A leucine on one of the target's helices stands out at this site, met by a pair of phenylalanines from the starting binder and lying near a long stretch of loop and strand. The target is the asymmetrical bis(5'-nucleosyl)-tetraphosphatase of a Planctomycetota bacterium, and the binder is a 63-residue minibinder. Every structure and every effect on binding described here is computed, not measured.

Target sequence: MTPNAYAPATTSDVVAAGLILRRDTPKGFRWLLLRASKHGEWGFPKGHQDRGETPIQTALRECAEECGIALVAIEGKPLEATYRLPNGKTKSVIYFPAVTSQGEIEISDEHHDHAWLSARETINRLPHANLVLLFRAYLHSLGKG

Starting binder: MKAFKKMSDEELDKQAKEEEKRYQDTVKKVKEGKKSKEEAELQYDAYQFFLRLAKEKKKERKQ

That leucine is target L60, and the phenylalanines are F49 and F50 on the binder's second helix. The binder's first helix runs past target V72 and A73, while its N-terminal loop lies over target A64, A70 and L71. Each variant is made from the working design, the best one so far.

F4W+K6M is predicted to be harmful. In the binder's loop, F4 rests on target A64 and A70, and K6 forms a salt bridge with target E106. The variant has no reliable bound arrangement. Tryptophan may be too bulky and methionine cannot pair with a carboxylate, but the two effects cannot be separated.

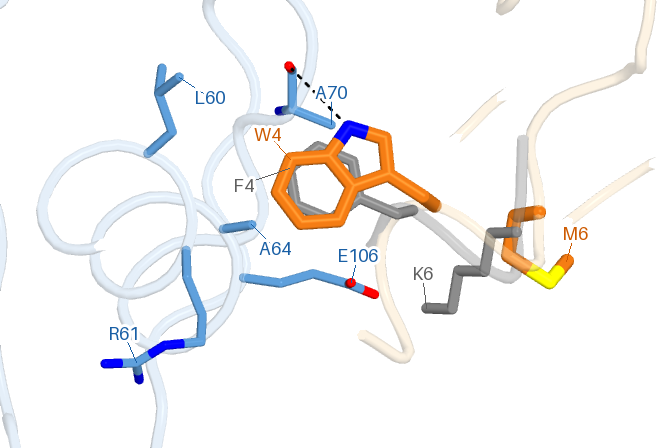
F4W+K6M near target A64, A70 and E106, with old side chains gray, new ones orange and target residues blue. Here and below, any dashes link polar atoms that lie close in one sampled model; only those that persist from model to model count as bonds in the text.

With F4G, predicted binding is reduced, and again the binder finds no dependable placement. Glycine removes the ring that covers target A64 and A70 and makes the loop more flexible, so F4 probably helps anchor this end.

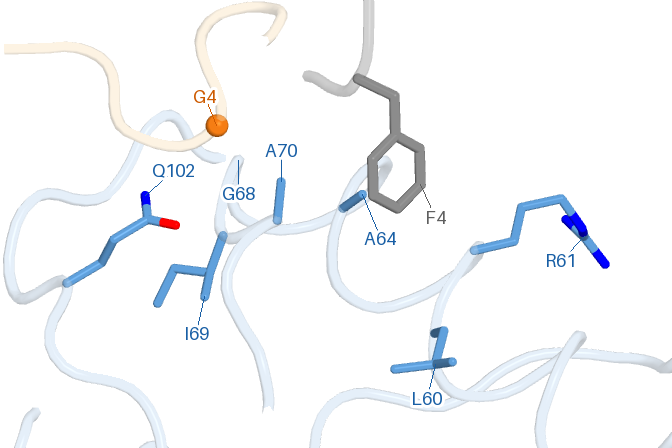
F4G laid onto the earlier design's pose, near target R61, A64 and A70.

D45E leaves predicted binding essentially unchanged. On the second helix, aspartate lies against target T54 and I56, while the longer glutamate keeps only I56. The working design retains D45.

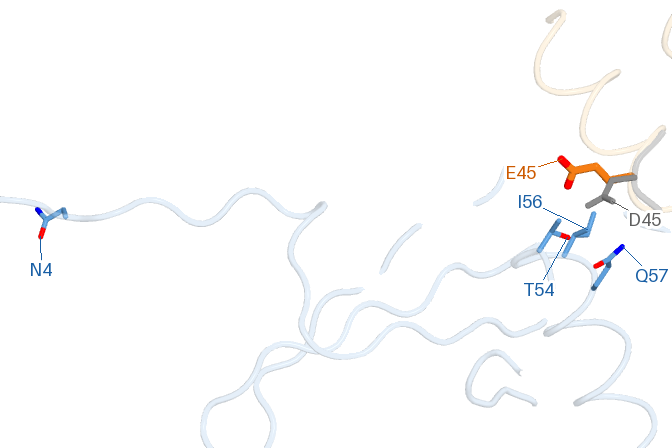
D45E beside target T54, I56 and Q57.

L42Q is predicted to be harmless, though no gain. This second-helix leucine sits against target Y6, P78 and F96. Glutamine keeps P78 and F96, trades Y6 for I56 and hydrogen bonds to the backbone of target G76, which may offset its poorer match to a hydrophobic patch. L42 stays.

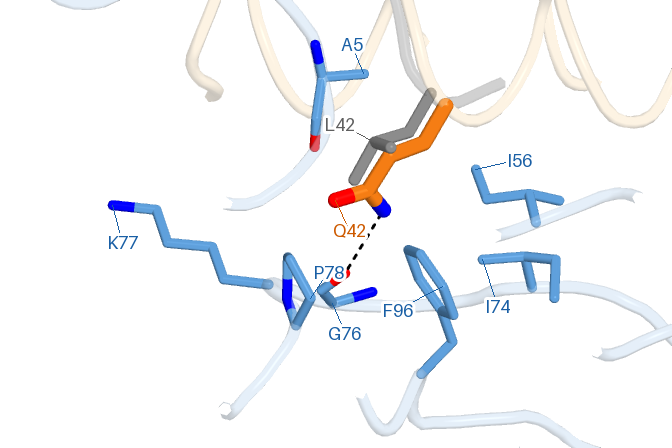
L42Q among target I56, G76, P78 and F96.

M7Y makes the modelled interaction much stronger. Methionine in the binder's loop touches only target L71. Tyrosine lies across both A70 and L71 and hydrogen bonds to target Q102 and the backbone of G68 and A70. Nearby, binder K6 also gains a bond to the G68 backbone. A ring with a polar tip seems well suited to a loop offering both nonpolar surface and free backbone groups. M7Y enters the working design.

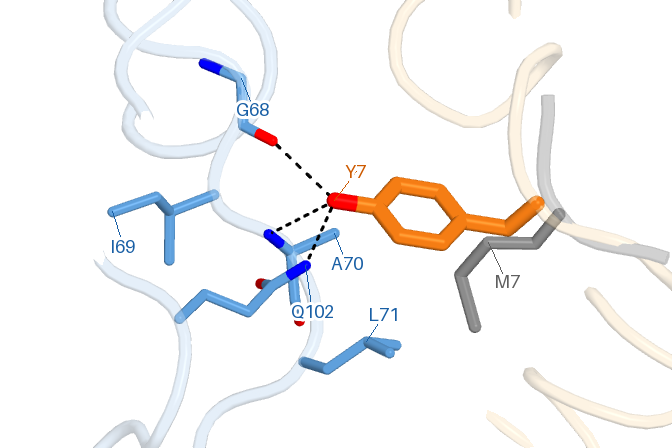
M7Y with target G68, A70, L71 and Q102.

Under Y44I, the modelled interface deteriorates. Neither residue at this second-helix position holds a lasting contact with the target, yet hydrogen bonds disappear from binder Y7 to target Q102, from E19 to the I74 backbone and from D45 to Q57. The effect looks indirect, perhaps a shift in how the binder's helices sit together. Y44 is kept.

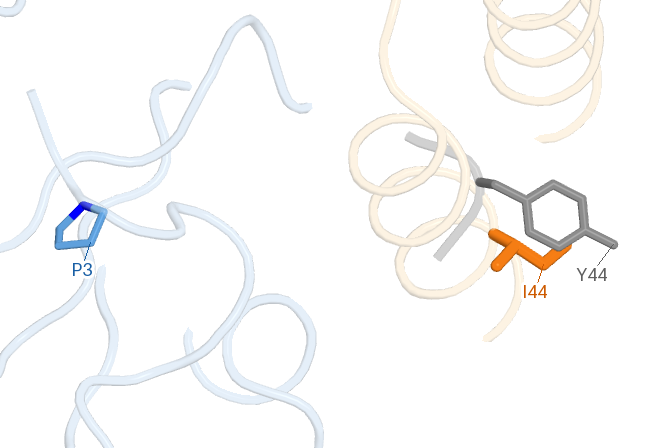
Y44I with target P3.

Predicted binding is about the same with Q43E. Glutamine on the second helix touches target I74 and hydrogen bonds to its backbone, whereas glutamate only grazes it. A new salt bridge between binder R22 and target E75 may compensate for this and for backbone bonds lost by binder Y7 and E19. The substitution is not adopted.

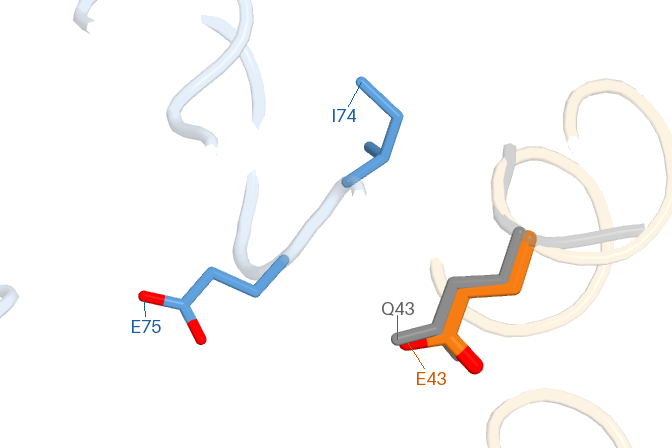
Q43E beside target I74 and E75.

K6E+L12V is predicted to be very harmful, leaving no trustworthy model of the complex. K6 had paired with target E106 and bonded to the G68 backbone, while L12 on the first helix only brushed target L71. Placing a negative charge by E106 is the likelier cause, although the valine could also disturb the helix.

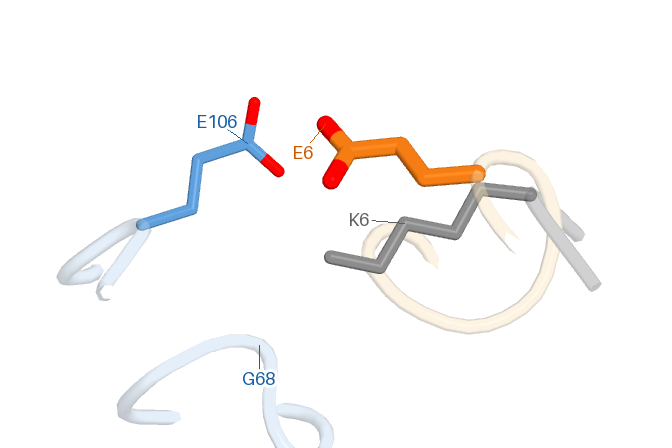
K6E near target G68 and E106.

E39A+E41D weakens the modelled interaction. On the second helix, E39 lies along target G76 and K77, and E41 reaches target N4. Alanine scarcely reaches G76, and aspartate keeps no consistent contact. Both shorter side chains give up surface, so either could be responsible, and both are dropped.

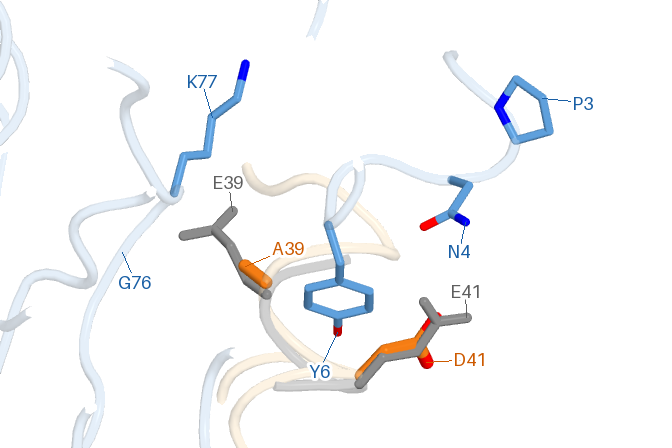
E39A+E41D with target N4, G76 and K77.

D45E, now in the presence of Y7, is predicted to be helpful. Aspartate here hydrogen bonds to target T54 and Q57 and touches I56. Glutamate keeps the T54 bond and the I56 contact, while binder E38 gains target P78 and binder E39 bonds to the G76 backbone. The local contacts alone do not explain the gain; the longer side chain may let the helix settle differently. Since the same substitution was neutral earlier, its value appears to depend on context. E45 is carried forward.

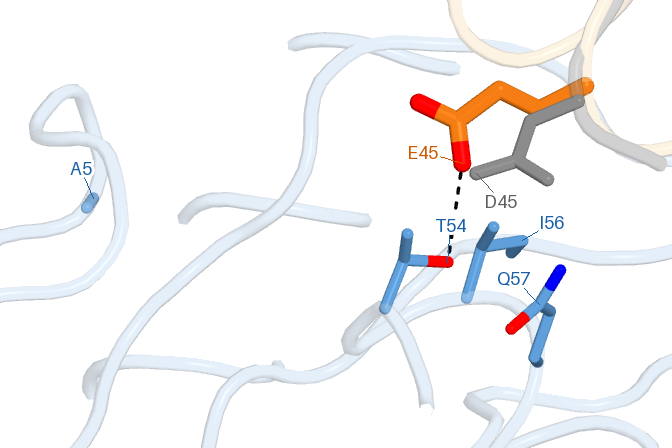
D45E with target A5, T54, I56 and Q57.

L42I reduces predicted binding. Isoleucine keeps leucine's contacts with target P78 and F96 and adds Y6, I56 and I74, but binder E39 loses its G76 bond and binder Q43 no longer rests on I74. Branching close to the backbone may fit this helical position poorly, however much surface it touches. Leucine remains.

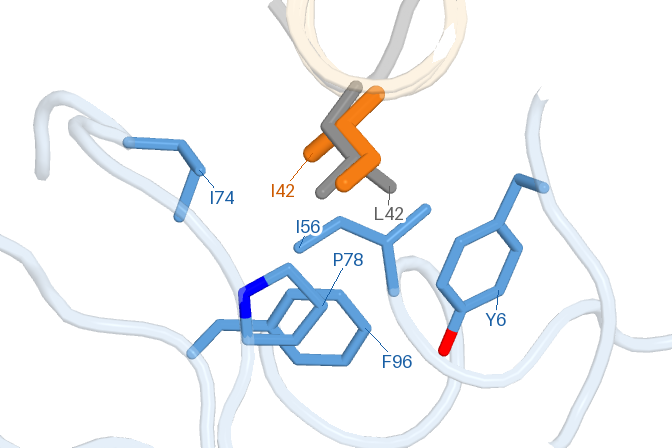
L42I among target Y6, I56, I74, P78 and F96.

The modelled interface deteriorates sharply with R22H+Q43K. R22 on the first helix lies over target A73, which histidine hardly reaches. Lysine preserves Q43's hydrogen bond to the target I74 backbone but loses its close fit against that residue. The loss of arginine's reach and the added positive charge at 43 are both plausible causes, and neither substitution is kept.

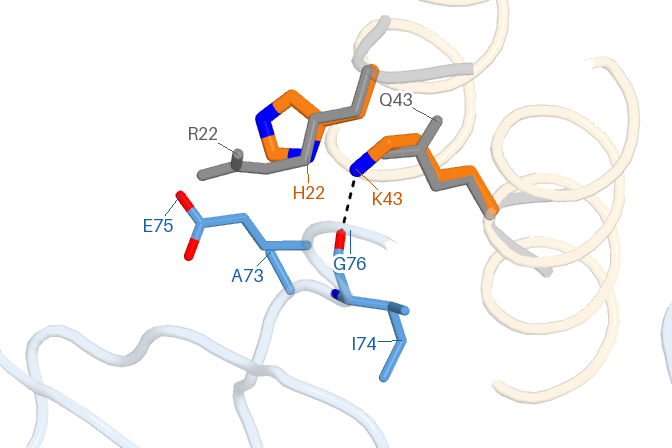
R22H+Q43K along target A73, I74 and E75.

E19F+F50Y greatly improves predicted binding. On the first helix, E19 had touched target A73 and bonded to the I74 backbone; phenylalanine instead lays a nonpolar ring against I74. Y50 keeps F50's contact with target L60 and adds a hydrogen bond to the A70 backbone, and binder Y7 regains its own bond there. Both changes make chemical sense, though their shares of the gain are unknown. Both join the working design.

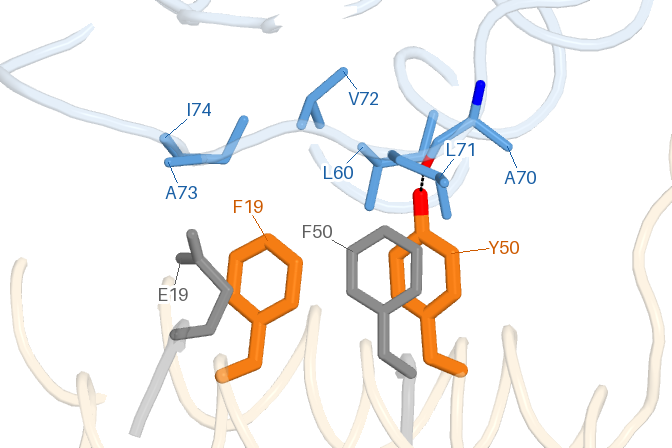
E19F+F50Y with target L60, A70, A73 and I74.

E39D makes no real difference to predicted binding. Glutamate rests against target K77, while aspartate forms a salt bridge with it and hydrogen bonds to target Y6. Binder F4 meanwhile loses target R61 and binder E38 loses A5, possibly cancelling the benefit. E39 stays.

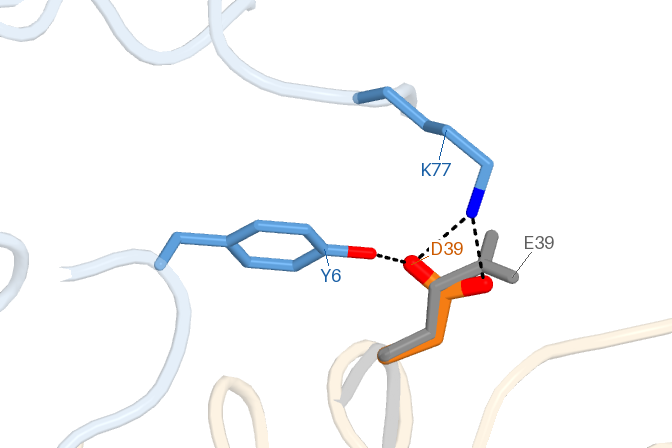
E39D with target Y6 and K77.

With Q15L+Y50L, the modelled interaction gets far weaker. Q15 on the first helix touches target L71 and bonds to the V72 backbone; leucine contacts A70 and L71 but cannot make that bond. L50 loses both target L60 and the A70 backbone bond, and binder K6 and Y7 lose backbone bonds too. Stripping polar groups from this stretch probably unseats the binder, though neither substitution is tested alone. Both are discarded.

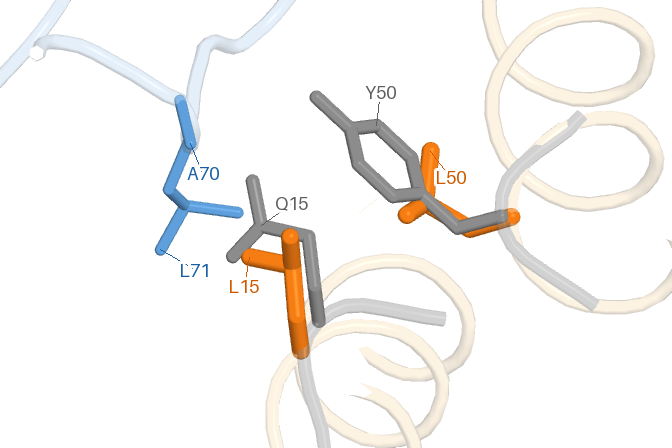
Q15L+Y50L near target A70 and L71, with the old binder laid onto the new pose.

L42M is predicted to be harmless, without improving anything. Leucine in this background touches target Y6, I56, I74 and F96, while methionine touches P78 and F96. Like glutamine, it is unbranched near the backbone, which may be why both are tolerated and isoleucine is not. L42 is retained.

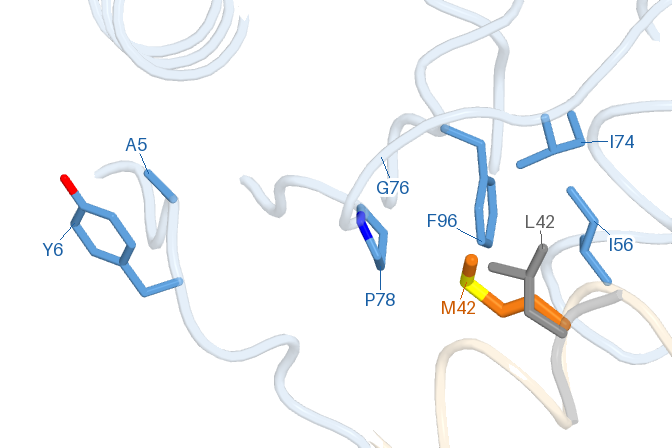
L42M among target Y6, I56, I74, P78 and F96.

The best design overall carries M7Y+E19F+D45E+F50Y. Its predicted binding is much better than that of the starting binder, and its interface is modelled with confidence.

Final binder: MKAFKKYSDEELDKQAKEFEKRYQDTVKKVKEGKKSKEEAELQYEAYQFYLRLAKEKKKERKQ

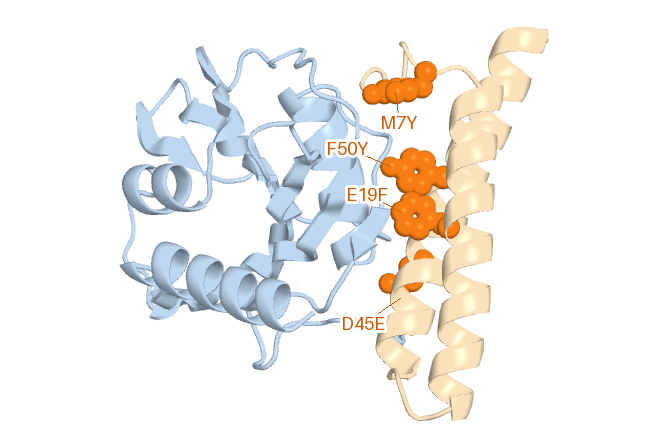
The final complex, with the target pale blue, the binder pale orange and side chains that differ from the start as orange spheres.

The predictions favor a binder that covers the target's nonpolar surface while hydrogen bonding to its backbone from G68 to I74. The clearest single case is tyrosine at binder position 7, over target A70 and L71, with phenylalanine at 4 covering A64. Phenylalanine at 19 against target I74 and tyrosine at 50 against L60 are favored as a pair, with F49 present at L60 throughout. Lysine at 6 facing target E106, glutamine at 15 by V72 and arginine at 22 over A73 look worth keeping, though that evidence comes from paired substitutions.

On the second helix, the predictions favor glutamate at 45 by target T54 once Y7 is present, leucine, methionine or glutamine at 42 against F96, and either acidic residue at 39 by K77. They argue against glycine at 4 and isoleucine at 42 or 44, and, less directly, against a negative charge facing target E106 or leucines in place of the hydrogen-bonding residues at 15 and 50.